# Tuning a minibinder against a pyrroline-5-carboxylate reductase domain

The starting design is a 70-residue minibinder that lays its beta strands against its target, a pyrroline-5-carboxylate reductase catalytic N-terminal domain-containing protein from Albibacterium.

Target sequence: MAVKQTIAFIGAADELYTVLVKKLAQANYPLLFISNDGYRYQQLTDQIKSDIPNADIETTDCAKEACWEADIIALFDNTTLEKELIERISAVATQKIVICISTSDNHNLSSIQTKDLQSMLPNSKVIQVFHDISGLELLVSGADQEAIELVSEIFENAGFIITEKV

Starting design: SKRRRANSGGWHFALRVEEDDGRVVAVVKAYNEDTGEILRVEITDFPDSDDDDELAARLIAYVRARYIDQ

Predicted structure:
């Protein structure tokens, strides 16, 4: 029986991503929400805990502390990737999986974005997760096959269907 | 499972501990701010304790002895 991976989320968790985050919480993944100006993670936390009172969720304003503790770092595709943010992640993300979550059906944009993120985080294992928001279907892609399998297993445990691993 | 944090000898520790069927399974993470070093140690079948603080201290001591204070 293994302890579940801790997932740290960076960026805005707007309504499009609420289902994905909630299903991970429901599957008992410990979640760290990294709050900064303008984000509404406290409201998301309150919403999730109203349905899942024992959800393991913590909000922090210190990205470096959350990211060293996390097994997996998650970015939403609407996150502005400023140099300072990338430097904070890079300091503690060596050999870690970094996922970029998008809700677009545009696979071409995701491929380009993943390449850019991987070049900014050369020592991390960057994986893209595409979510069709009309259902529970995901596409998982990246360069590291073991990371693809681990990410796929996490989302399958949370009730998603992995339709493609590239 | 429970999230615990502590500092010991220049390292920051974060622990997640689960009890399953009388066994203790844990993941212990450690971070050295001066060197940037991060450790992740999975521990299975660890001796249990009724005192959660004592269990955390024993897990940290185990990780320090095996992986840090060589």
């Amino acid at each position: 029986m293994a302890v579940k991976q801790t997932i740290a989320f960076i960026g805005a968790a707007d309504e499009l991503y609420t289902v994905l985050v909630k299903k991970l919480a429901q599957a008992n993944y410990p979640l760290l929400f990294i709050s900064n100006d303008g984000y509404r993670y406290q409201q998301l936390t309150d919403q999730i805990k109203s349905d899942i009172p024992n959800a393991d969720i913590e909000t922090t304003d210190c990205a470096k502390e959350a990211c060293w503790e996390a097994d997996i770092i998650a970015l939403f595709d609407n996150t502005t990737l400023e140099k300072e943010l990338i430097e904070r992640i890079s300091a503690v993300a060596t050999q870690k999986i970094v996922i970029c979550i998008s809700t677009s059906d545009n696979h071409n944009l995701s491929s380009i974005q993943t390449k850019d993120l991987q070049s900014m985080l050369p020592n991390s294992k960057v994986i893209q997760v595409f979510h069709d928001i009309s259902g529970l279907e995901l596409l998982v892609s990246g360069a590291d096959q073991e990371a693809i399998e681990l990410v796929s297993e996490i989302f399958e445990n949370a009730g998603f269907i992995i339709t493609e691993k590239v | 499972s429970k999230r615990r944090r502590a500092n010991s000898g220049g390292w920051h520790f974060a622990l997640r501990v689960e009890e399953d069927d009388g066994r203790v399974v844990a993941v212990v993470k450690a971070y050295n701010e001066d060197t940037g070093e991060i450790l992740r140690v999975e521990i299975t079948d660890f001796p249990d304790s009724d005192d959660d603080d004592e269990l955390a201290a024993r897990l940290i001591a185990y990780v320090r002895a095996r992986y840090i204070d060589q």

The binder's Arg3, Arg5, Arg16, Lys29 and Arg40 form salt bridges across an acidic surface made of target Asp56, Glu58, Glu69 and Asp71. Binder His12, Ala14, Tyr31 and Ile38 gather around target Trp68, while binder Glu18, Asp20 and Val27 meet the target's N-terminus.

Every structure and binding effect described here comes from computer prediction rather than from an experiment. Each variant changes the binder, starting from the best design so far, and is judged against that design.

## 1. p.Trp11Tyr and p.Val25Glu

Q: Would p.Trp11Tyr with p.Val25Glu likely compromise the binder's hold on the target?

A: Unlikely; the hold is predicted to tighten, and both changes are carried forward. Binder position 11 has no lasting contact with either side chain. Val25 grazes target Met1 and Val3, whereas Glu25 grazes only Val3, and binder Arg16 slips off Val3. These contacts do not explain the gain, and neither change can claim it alone.

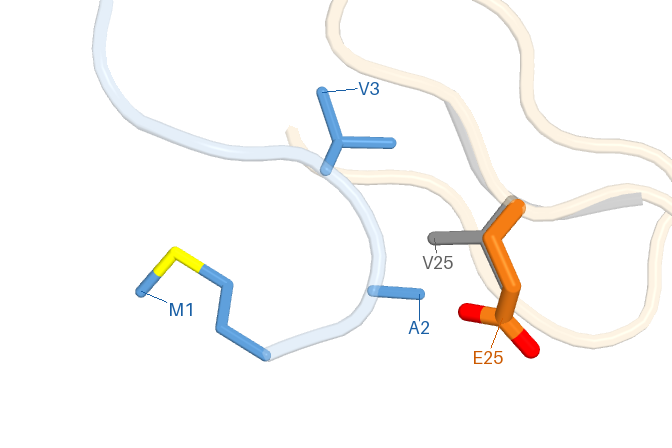
The p.Val25Glu change, with the old side chain in gray, the new one in orange and target Met1, Ala2 and Val3 in blue. Only one of the repeated predictions is pictured each time, with dashes for its possible hydrogen bonds; the description keeps to bonds found in a majority of the models.

## 2. p.Tyr31Arg

Q: Does p.Tyr31Arg impair binding to the target?

A: Yes, predicted binding is severely impaired, so Tyr31 stays. Its ring rests against target Lys64, Trp68 and Val92. Arginine keeps Trp68 and adds a salt bridge to target Glu65, but binder Ile38 loses Val92 and binder Arg16 loses its bridge to target Asp56. New contacts here and elsewhere apparently cannot replace an aromatic ring in this largely nonpolar patch.

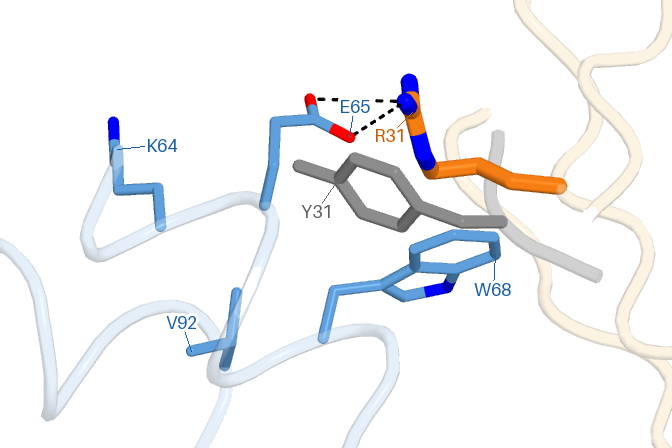
The p.Tyr31Arg change beside target Lys64, Glu65, Trp68 and Val92.

## 3. p.Ile38Ser and p.Ala56Val

Q: Is p.Ile38Ser with p.Ala56Val expected to enhance or reduce affinity?

A: It is expected to reduce it sharply, and the pair is dropped. Binder Ile38 nestles against target Trp68 and Val92; serine offers only a hydrogen bond to Trp68, and binder Tyr31 also loses Val92. Position 56, in the binder's helix, makes no regular contact before or after. Lost hydrophobic packing is a plausible cause, though the helix change may contribute.

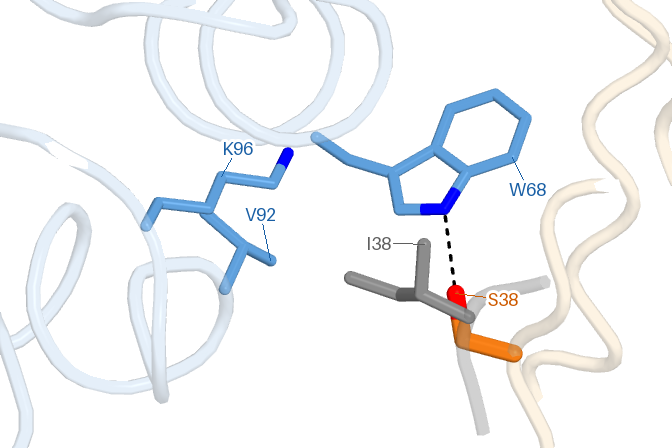
The p.Ile38Ser change with target Trp68, Val92 and Lys96.

## 4. p.Tyr31Phe and p.Thr44Asp

Q: Is the interaction likely to be reinforced by p.Tyr31Phe and p.Thr44Asp?

A: Yes, it is predicted to be reinforced, making this the best design so far. Without the hydroxyl, the binder's ring still lies against target Lys64 and Trp68 but leaves Val92. In a binder loop, Asp44 brushes target Met1, where threonine had no stable contact. Binder Glu25 now leans on Met1 and hydrogen-bonds to the backbone of target Ala2. A better-held N-terminus may explain the gain, but the changes cannot be separated.

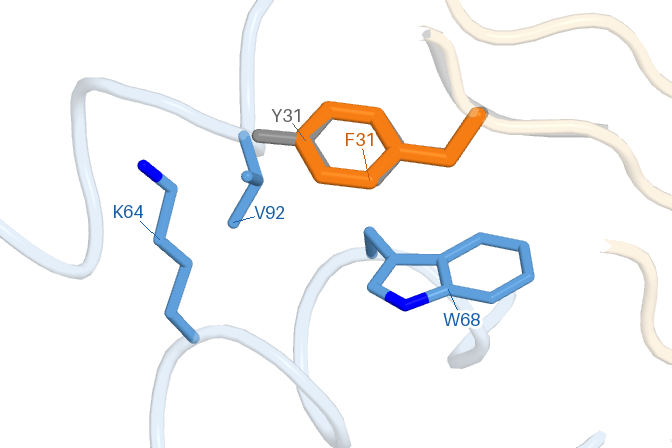
The p.Tyr31Phe change beside target Lys64, Trp68 and Val92.

## 5. p.His12Asn

Q: Consider p.His12Asn for the binder. Is it worth making?

A: Not for binding; little difference is expected, and His12 remains. Histidine and asparagine both sit against target Trp68, suggesting that this contact does not require a ring.

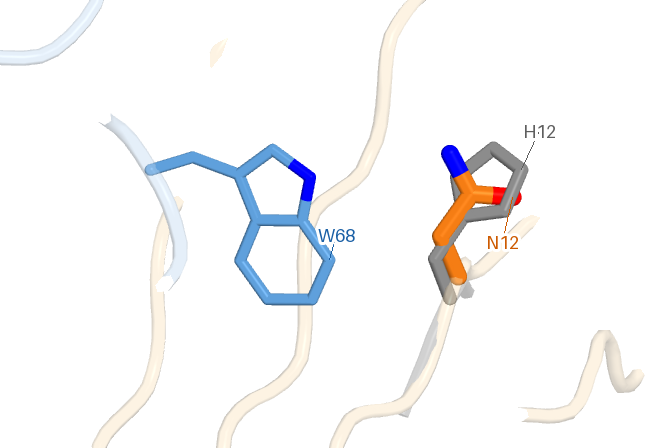
The p.His12Asn change next to target Trp68.

## 6. p.Glu25Val and p.Phe31Tyr

Q: Would swapping the best design so far for the variant with p.Glu25Val and p.Phe31Tyr improve binding?

A: No, a setback is predicted, so neither reversion is kept. Binder Val25 only skims target Met1 and Val3, giving up glutamate's Met1 packing and backbone hydrogen bond to Ala2. Binder Tyr31 keeps target Trp68 and trades Lys64 for Val92. At least one of Glu25 and Phe31 therefore seems to matter.

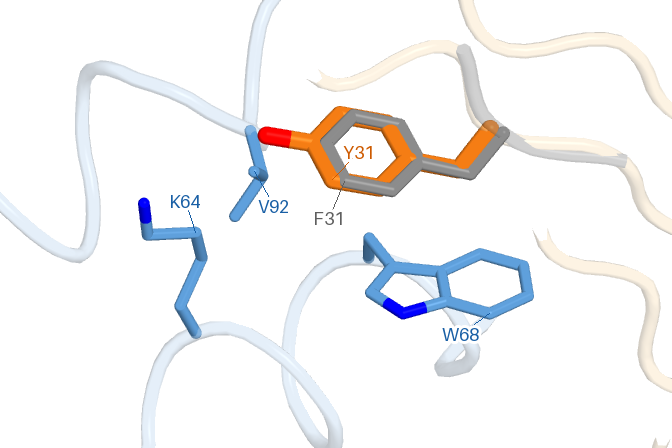
The p.Phe31Tyr change with target Lys64, Trp68 and Val92.

## 7. p.Arg40Phe

Q: Would p.Arg40Phe likely loosen the binder's hold?

A: Yes, the modelled hold is much weaker, and Arg40 is retained. Arginine lies along target Asp71 and forms a salt bridge with it, whereas phenylalanine hardly reaches it and has no charge to offer. Other contacts go too, including the hydrogen bonds from binder Arg16 to target Thr6 and from binder Glu25 to target Ala2. The charge pair may help seat the whole sheet.

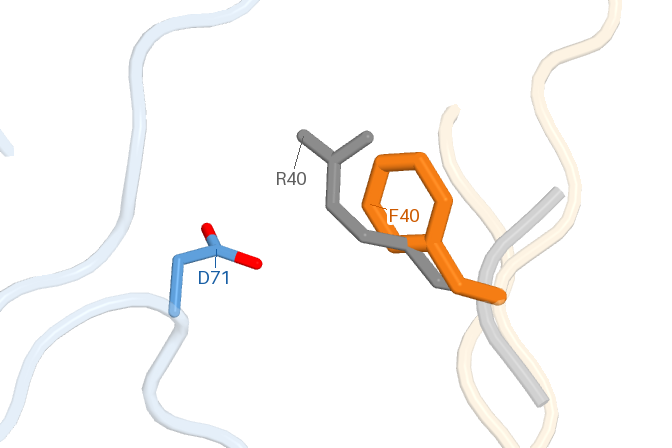
The p.Arg40Phe change next to target Asp71.

## 8. p.Lys29Arg and p.Glu42Asp

Q: Do p.Lys29Arg and p.Glu42Asp impair binding?

A: Yes, computed binding falls steeply, and both are discarded. Binder Arg29 preserves lysine's contacts with target Glu69 and Asp71 and also reaches Trp68. Binder Asp42, shorter than glutamate, loses target Met1. That loss or arginine's bulk could be responsible, though the contacts do not explain so large a drop. Conserving charge does not guarantee a harmless change.

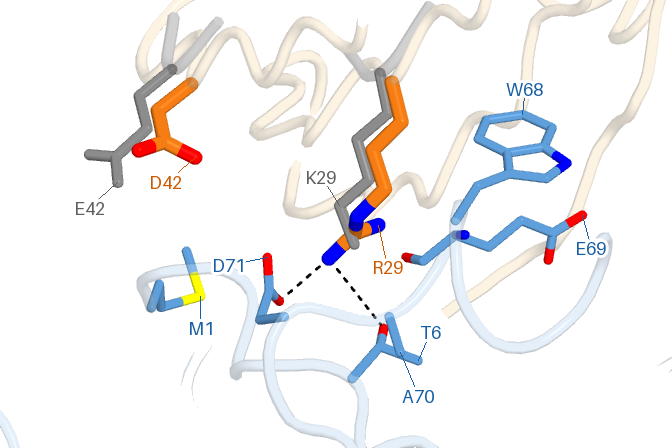
The p.Lys29Arg and p.Glu42Asp changes with target residues including Met1, Trp68, Glu69 and Asp71.

## 9. p.Arg16Lys and p.Ala30Leu

Q: Are p.Arg16Lys and p.Ala30Leu together expected to raise or lower affinity?

A: They are expected to lower it greatly, and neither is adopted. Binder Lys16 keeps target Pro30 and the Asp56 salt bridge and gains Val3, but lacks arginine's hydrogen bond to Thr6. Binder position 30 only grazes target Trp68 either way. The missing bond may matter, or leucine may strain the binder's own fold.

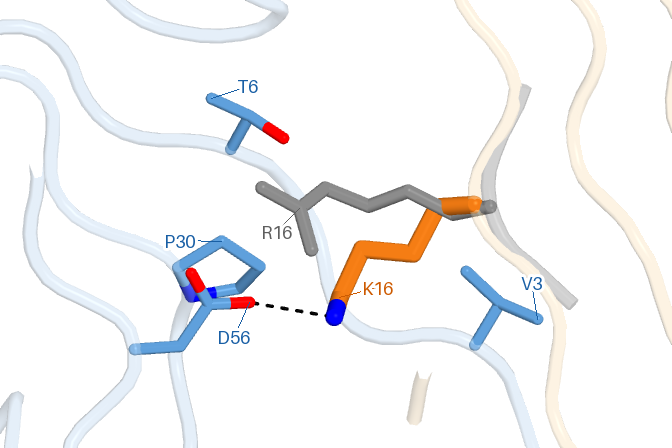
The p.Arg16Lys change among target Val3, Thr6, Pro30 and Asp56.

## 10. p.Glu25Tyr and p.Val27Ala

Q: Are p.Glu25Tyr and p.Val27Ala likely to reinforce the interaction?

A: No, they are predicted to undermine it and are set aside. Binder Tyr25 still meets target Met1 but loses the backbone hydrogen bond to Ala2, and binder Arg16 lets go of target Thr6. Binder Ala27 touches target Val3 as valine does, with less surface to offer. Either change could carry the cost.

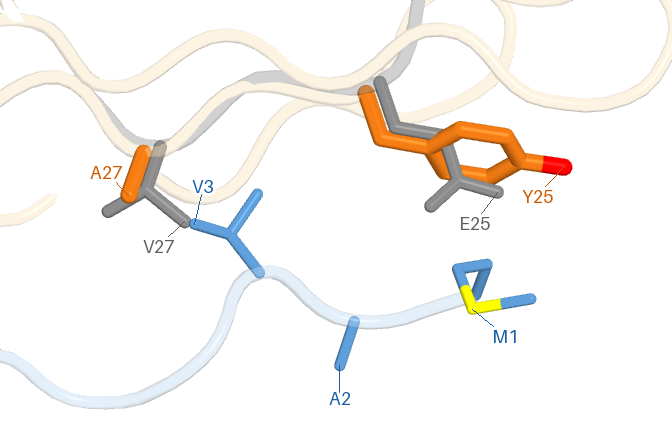
The p.Glu25Tyr and p.Val27Ala changes beside target Met1, Ala2 and Val3.

## 11. p.Arg16Lys and p.Ile38Leu

Q: How about p.Arg16Lys with p.Ile38Leu? Is the pair worth it?

A: Probably not; binding is predicted to fall, so the design stays as it is. Binder Leu38 covers target Trp68 and Val92, as isoleucine does. Binder Lys16 again misses the hydrogen bond to target Thr6, and binder Arg3 and Arg40 lose some packing. A second decline with lysine suggests that arginine's branched tip is useful here, although that change is never made alone.

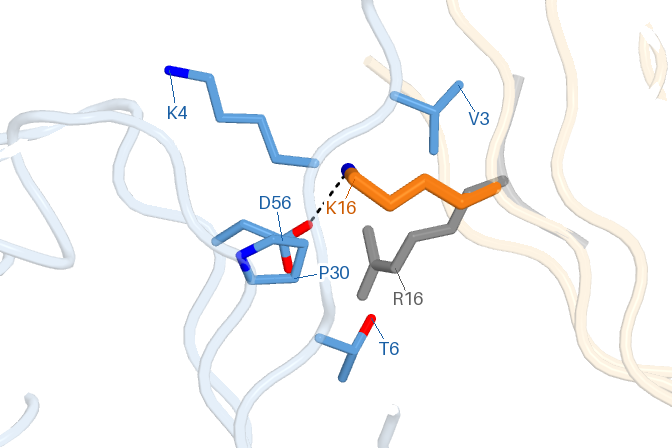
The p.Arg16Lys change with target Val3, Lys4, Thr6, Pro30 and Asp56.

## 12. p.Glu25Lys

Q: Would the p.Glu25Lys variant improve on the best design so far?

A: No, it is a large predicted setback, and Glu25 stays. Lysine still rests on target Met1, but the hydrogen bond to the Ala2 backbone disappears. Glutamate can accept a bond from a backbone amide and lysine cannot, which may explain the preference. A positive charge may also sit poorly near the target's N-terminal amino group.

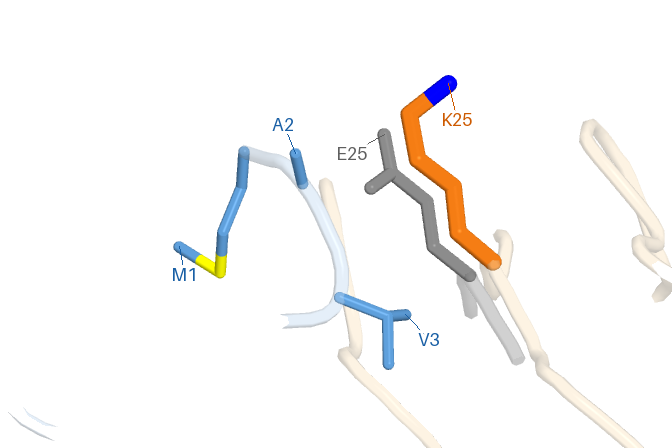
The p.Glu25Lys change beside target Met1, Ala2 and Val3.

## 13. p.Glu25Phe

Q: Would p.Glu25Phe likely compromise the hold on the target?

A: Yes, a far weaker hold is predicted, and the change is rejected. Phenylalanine only brushes target Met1 and Val3 and cannot hydrogen-bond to Ala2; binder Arg16 also loses its bond to target Thr6. Valine, tyrosine, lysine and phenylalanine all lack the Ala2 bond, so this site appears to reward glutamate's polar contact over nonpolar bulk.

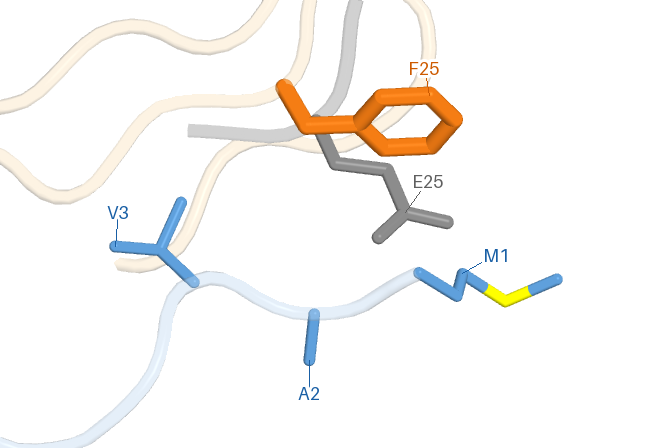
The p.Glu25Phe change with target Met1, Ala2 and Val3.

## 14. p.Arg3His

Q: Does p.Arg3His impair binding to the target?

A: No, it improves predicted binding and joins the best design so far. Binder Arg3 forms salt bridges with target Asp56 and Glu58, while histidine makes only glancing contact with Glu58 and Glu69. The contacts do not account for the gain. Perhaps, with binder Arg5 and Arg16 already serving these acids, another arginine crowds positive charge together.

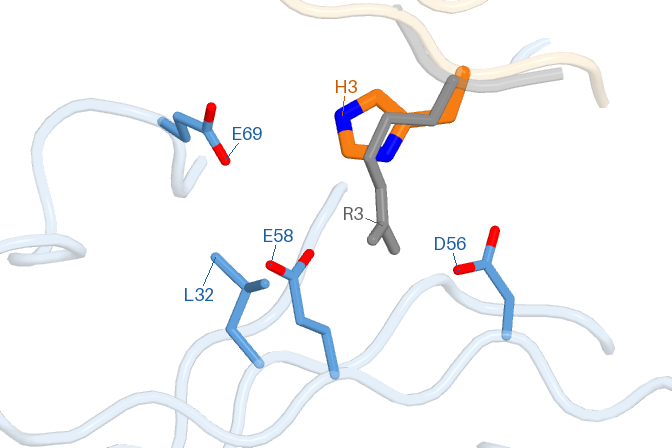
The p.Arg3His change among target Leu32, Asp56, Glu58 and Glu69.

## 15. p.Ile38Ser

Q: Is p.Ile38Ser on its own expected to enhance or reduce affinity?

A: It is expected to reduce it, so Ile38 is kept. Isoleucine spans target Trp68 and Val92, whereas serine holds no lasting contact. This isolates a change from variant 3 and supports the idea that the patch needs a sizeable hydrophobic partner.

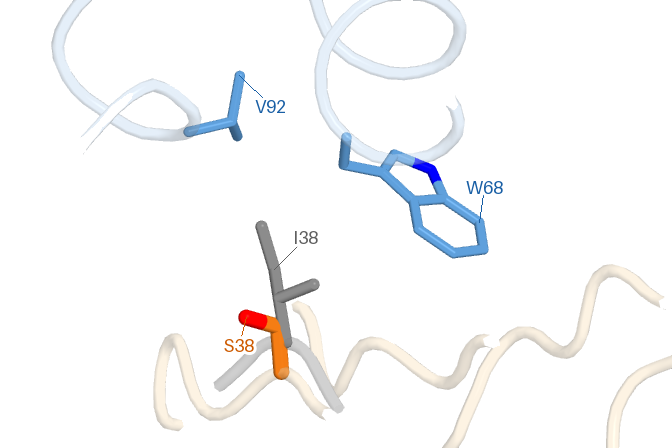
The p.Ile38Ser change beside target Trp68 and Val92.

## 16. p.Val27Phe

Q: Is the interaction likely to be reinforced by p.Val27Phe?

A: No, the modelled interaction is badly undermined, and Val27 remains. Both side chains meet target Val3, but with phenylalanine, binder Glu18 loses target Ala2 and Val3, and binder Glu25 loses its backbone hydrogen bond. Binder Arg40 also ends up near the similarly charged target Lys96. The ring is probably too large, displacing the target's N-terminus.

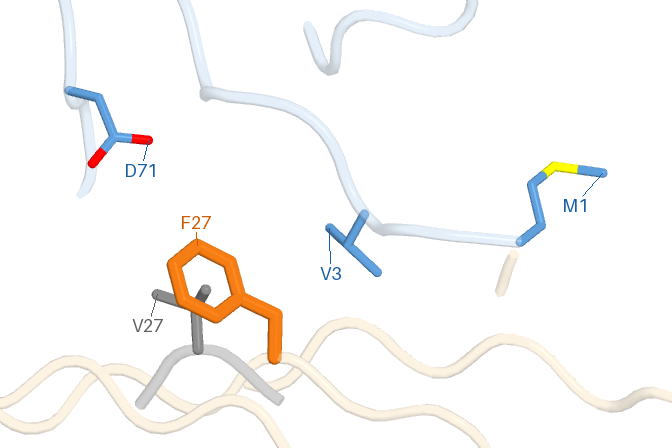
The p.Val27Phe change with target Met1, Val3 and Asp71.

## 17. p.Glu18Gln and p.Asp44Ser

Q: Suppose the binder takes p.Glu18Gln and p.Asp44Ser. Is that worthwhile?

A: Probably not; weaker binding is predicted, and neither is carried forward. Binder Gln18 shifts from target Ala2 and Val3 to Met1, while binder Ser44 gives up aspartate's light touch on Met1. Binder Glu25 and Glu42 lose their N-terminal contacts too. Each change removes a negative charge, hinting that the acidic cluster helps position this end of the target.

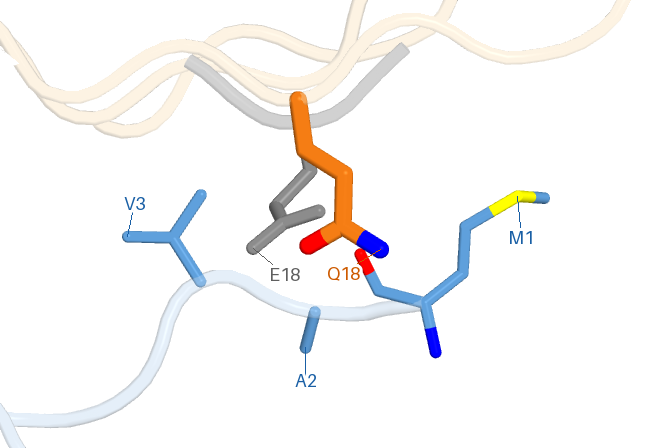
The p.Glu18Gln change beside target Met1, Ala2 and Val3.

## 18. p.Arg16Phe

Q: Would replacing the best design so far with the p.Arg16Phe variant improve binding?

A: No, the prediction is a setback, so Arg16 stays. Phenylalanine lies against target Val3 and Pro30 but forfeits the Asp56 salt bridge and Thr6 hydrogen bond. Binder His3 picks up Asp56 and binder Lys29 picks up Thr6, which may cushion the loss.

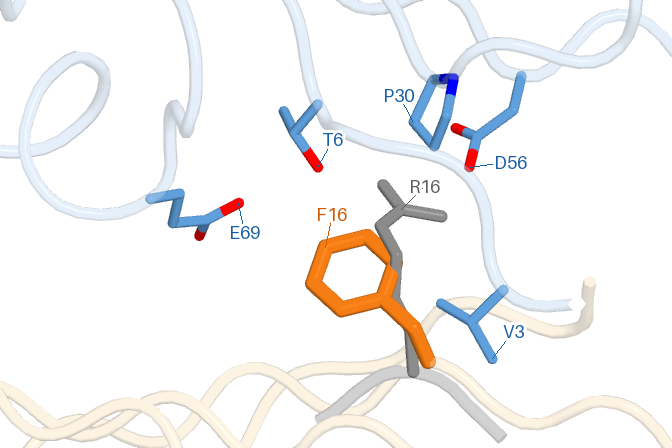
The p.Arg16Phe change among target Val3, Thr6, Pro30, Asp56 and Glu69.

## 19. p.Arg16Leu and p.Lys29Glu

Q: Would p.Arg16Leu with p.Lys29Glu likely compromise the binder's hold?

A: Yes, the predicted hold suffers greatly, and both are dropped. The binder cannot be placed reliably on the target, so its new contacts are unknown. Leucine cannot reproduce binder Arg16's bonds to target Thr6 and Asp56, and binder Glu29 would put negative charge where lysine meets target Glu69 and Asp71. Lost attraction and added repulsion are a reasonable inference.

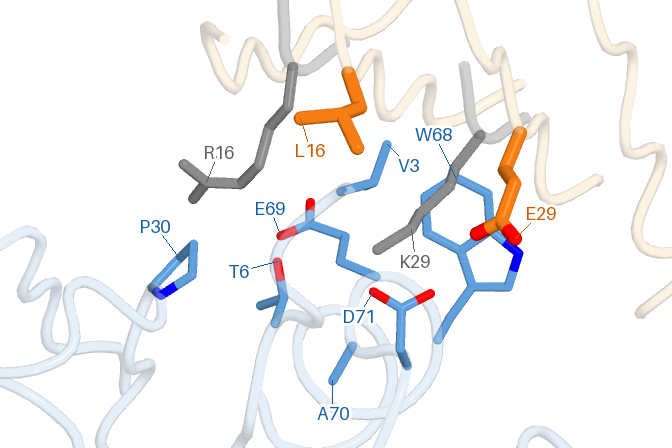
The p.Lys29Glu and p.Arg16Leu changes with target residues including Thr6, Pro30, Glu69 and Asp71.

## The final design and what the target wants

The best design overall is variant 14, carrying p.Arg3His, p.Trp11Tyr, p.Val25Glu, p.Tyr31Phe and p.Thr44Asp. It is predicted to bind far better than the starting design, and its interface is modelled with confidence.

Final design: SKHRRANSGGYHFALRVEEDDGRVEAVVKAFNEDTGEILRVEIDDFPDSDDDDELAARLIAYVRARYIDQ

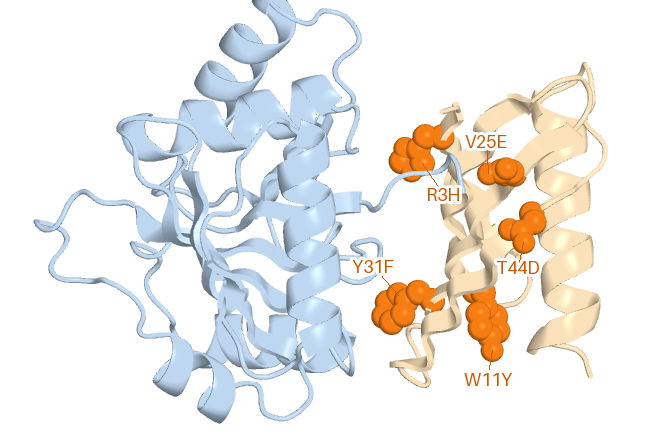
The whole final complex, with the target in pale blue, the binder in pale orange and side chains that differ from the start as orange spheres.

The predictions favor well-placed positive charges opposite the target's acids: binder Arg16 at Asp56 and Thr6, Lys29 at Glu69 and Asp71, and Arg40 at Asp71. Binder Arg5, never varied, bridges target Glu58 and Glu69. More charge is not always preferred, since histidine outperforms arginine at binder position 3.

Around target Trp68 and Val92, they favor an aromatic ring at binder position 31 and a hydrophobic side chain such as isoleucine at 38. Binder Ala14 also rests on Trp68, as does position 12, which accepts histidine or asparagine.

At the target's N-terminus, they favor a compact binder Val27 against Val3 and a binder Glu25 that hydrogen-bonds to the Ala2 backbone. Binder Glu18, Glu42 and Asp44 appear worth keeping, though the evidence comes from paired changes.

The predictions argue against bulk at binder position 27, arginine at 31, serine at 38, replacing Glu25, and removing the positive charge at 16 or 40. Even exchanges between lysine and arginine at 16 and 29 deserve caution, as every variant containing one is predicted to bind less well.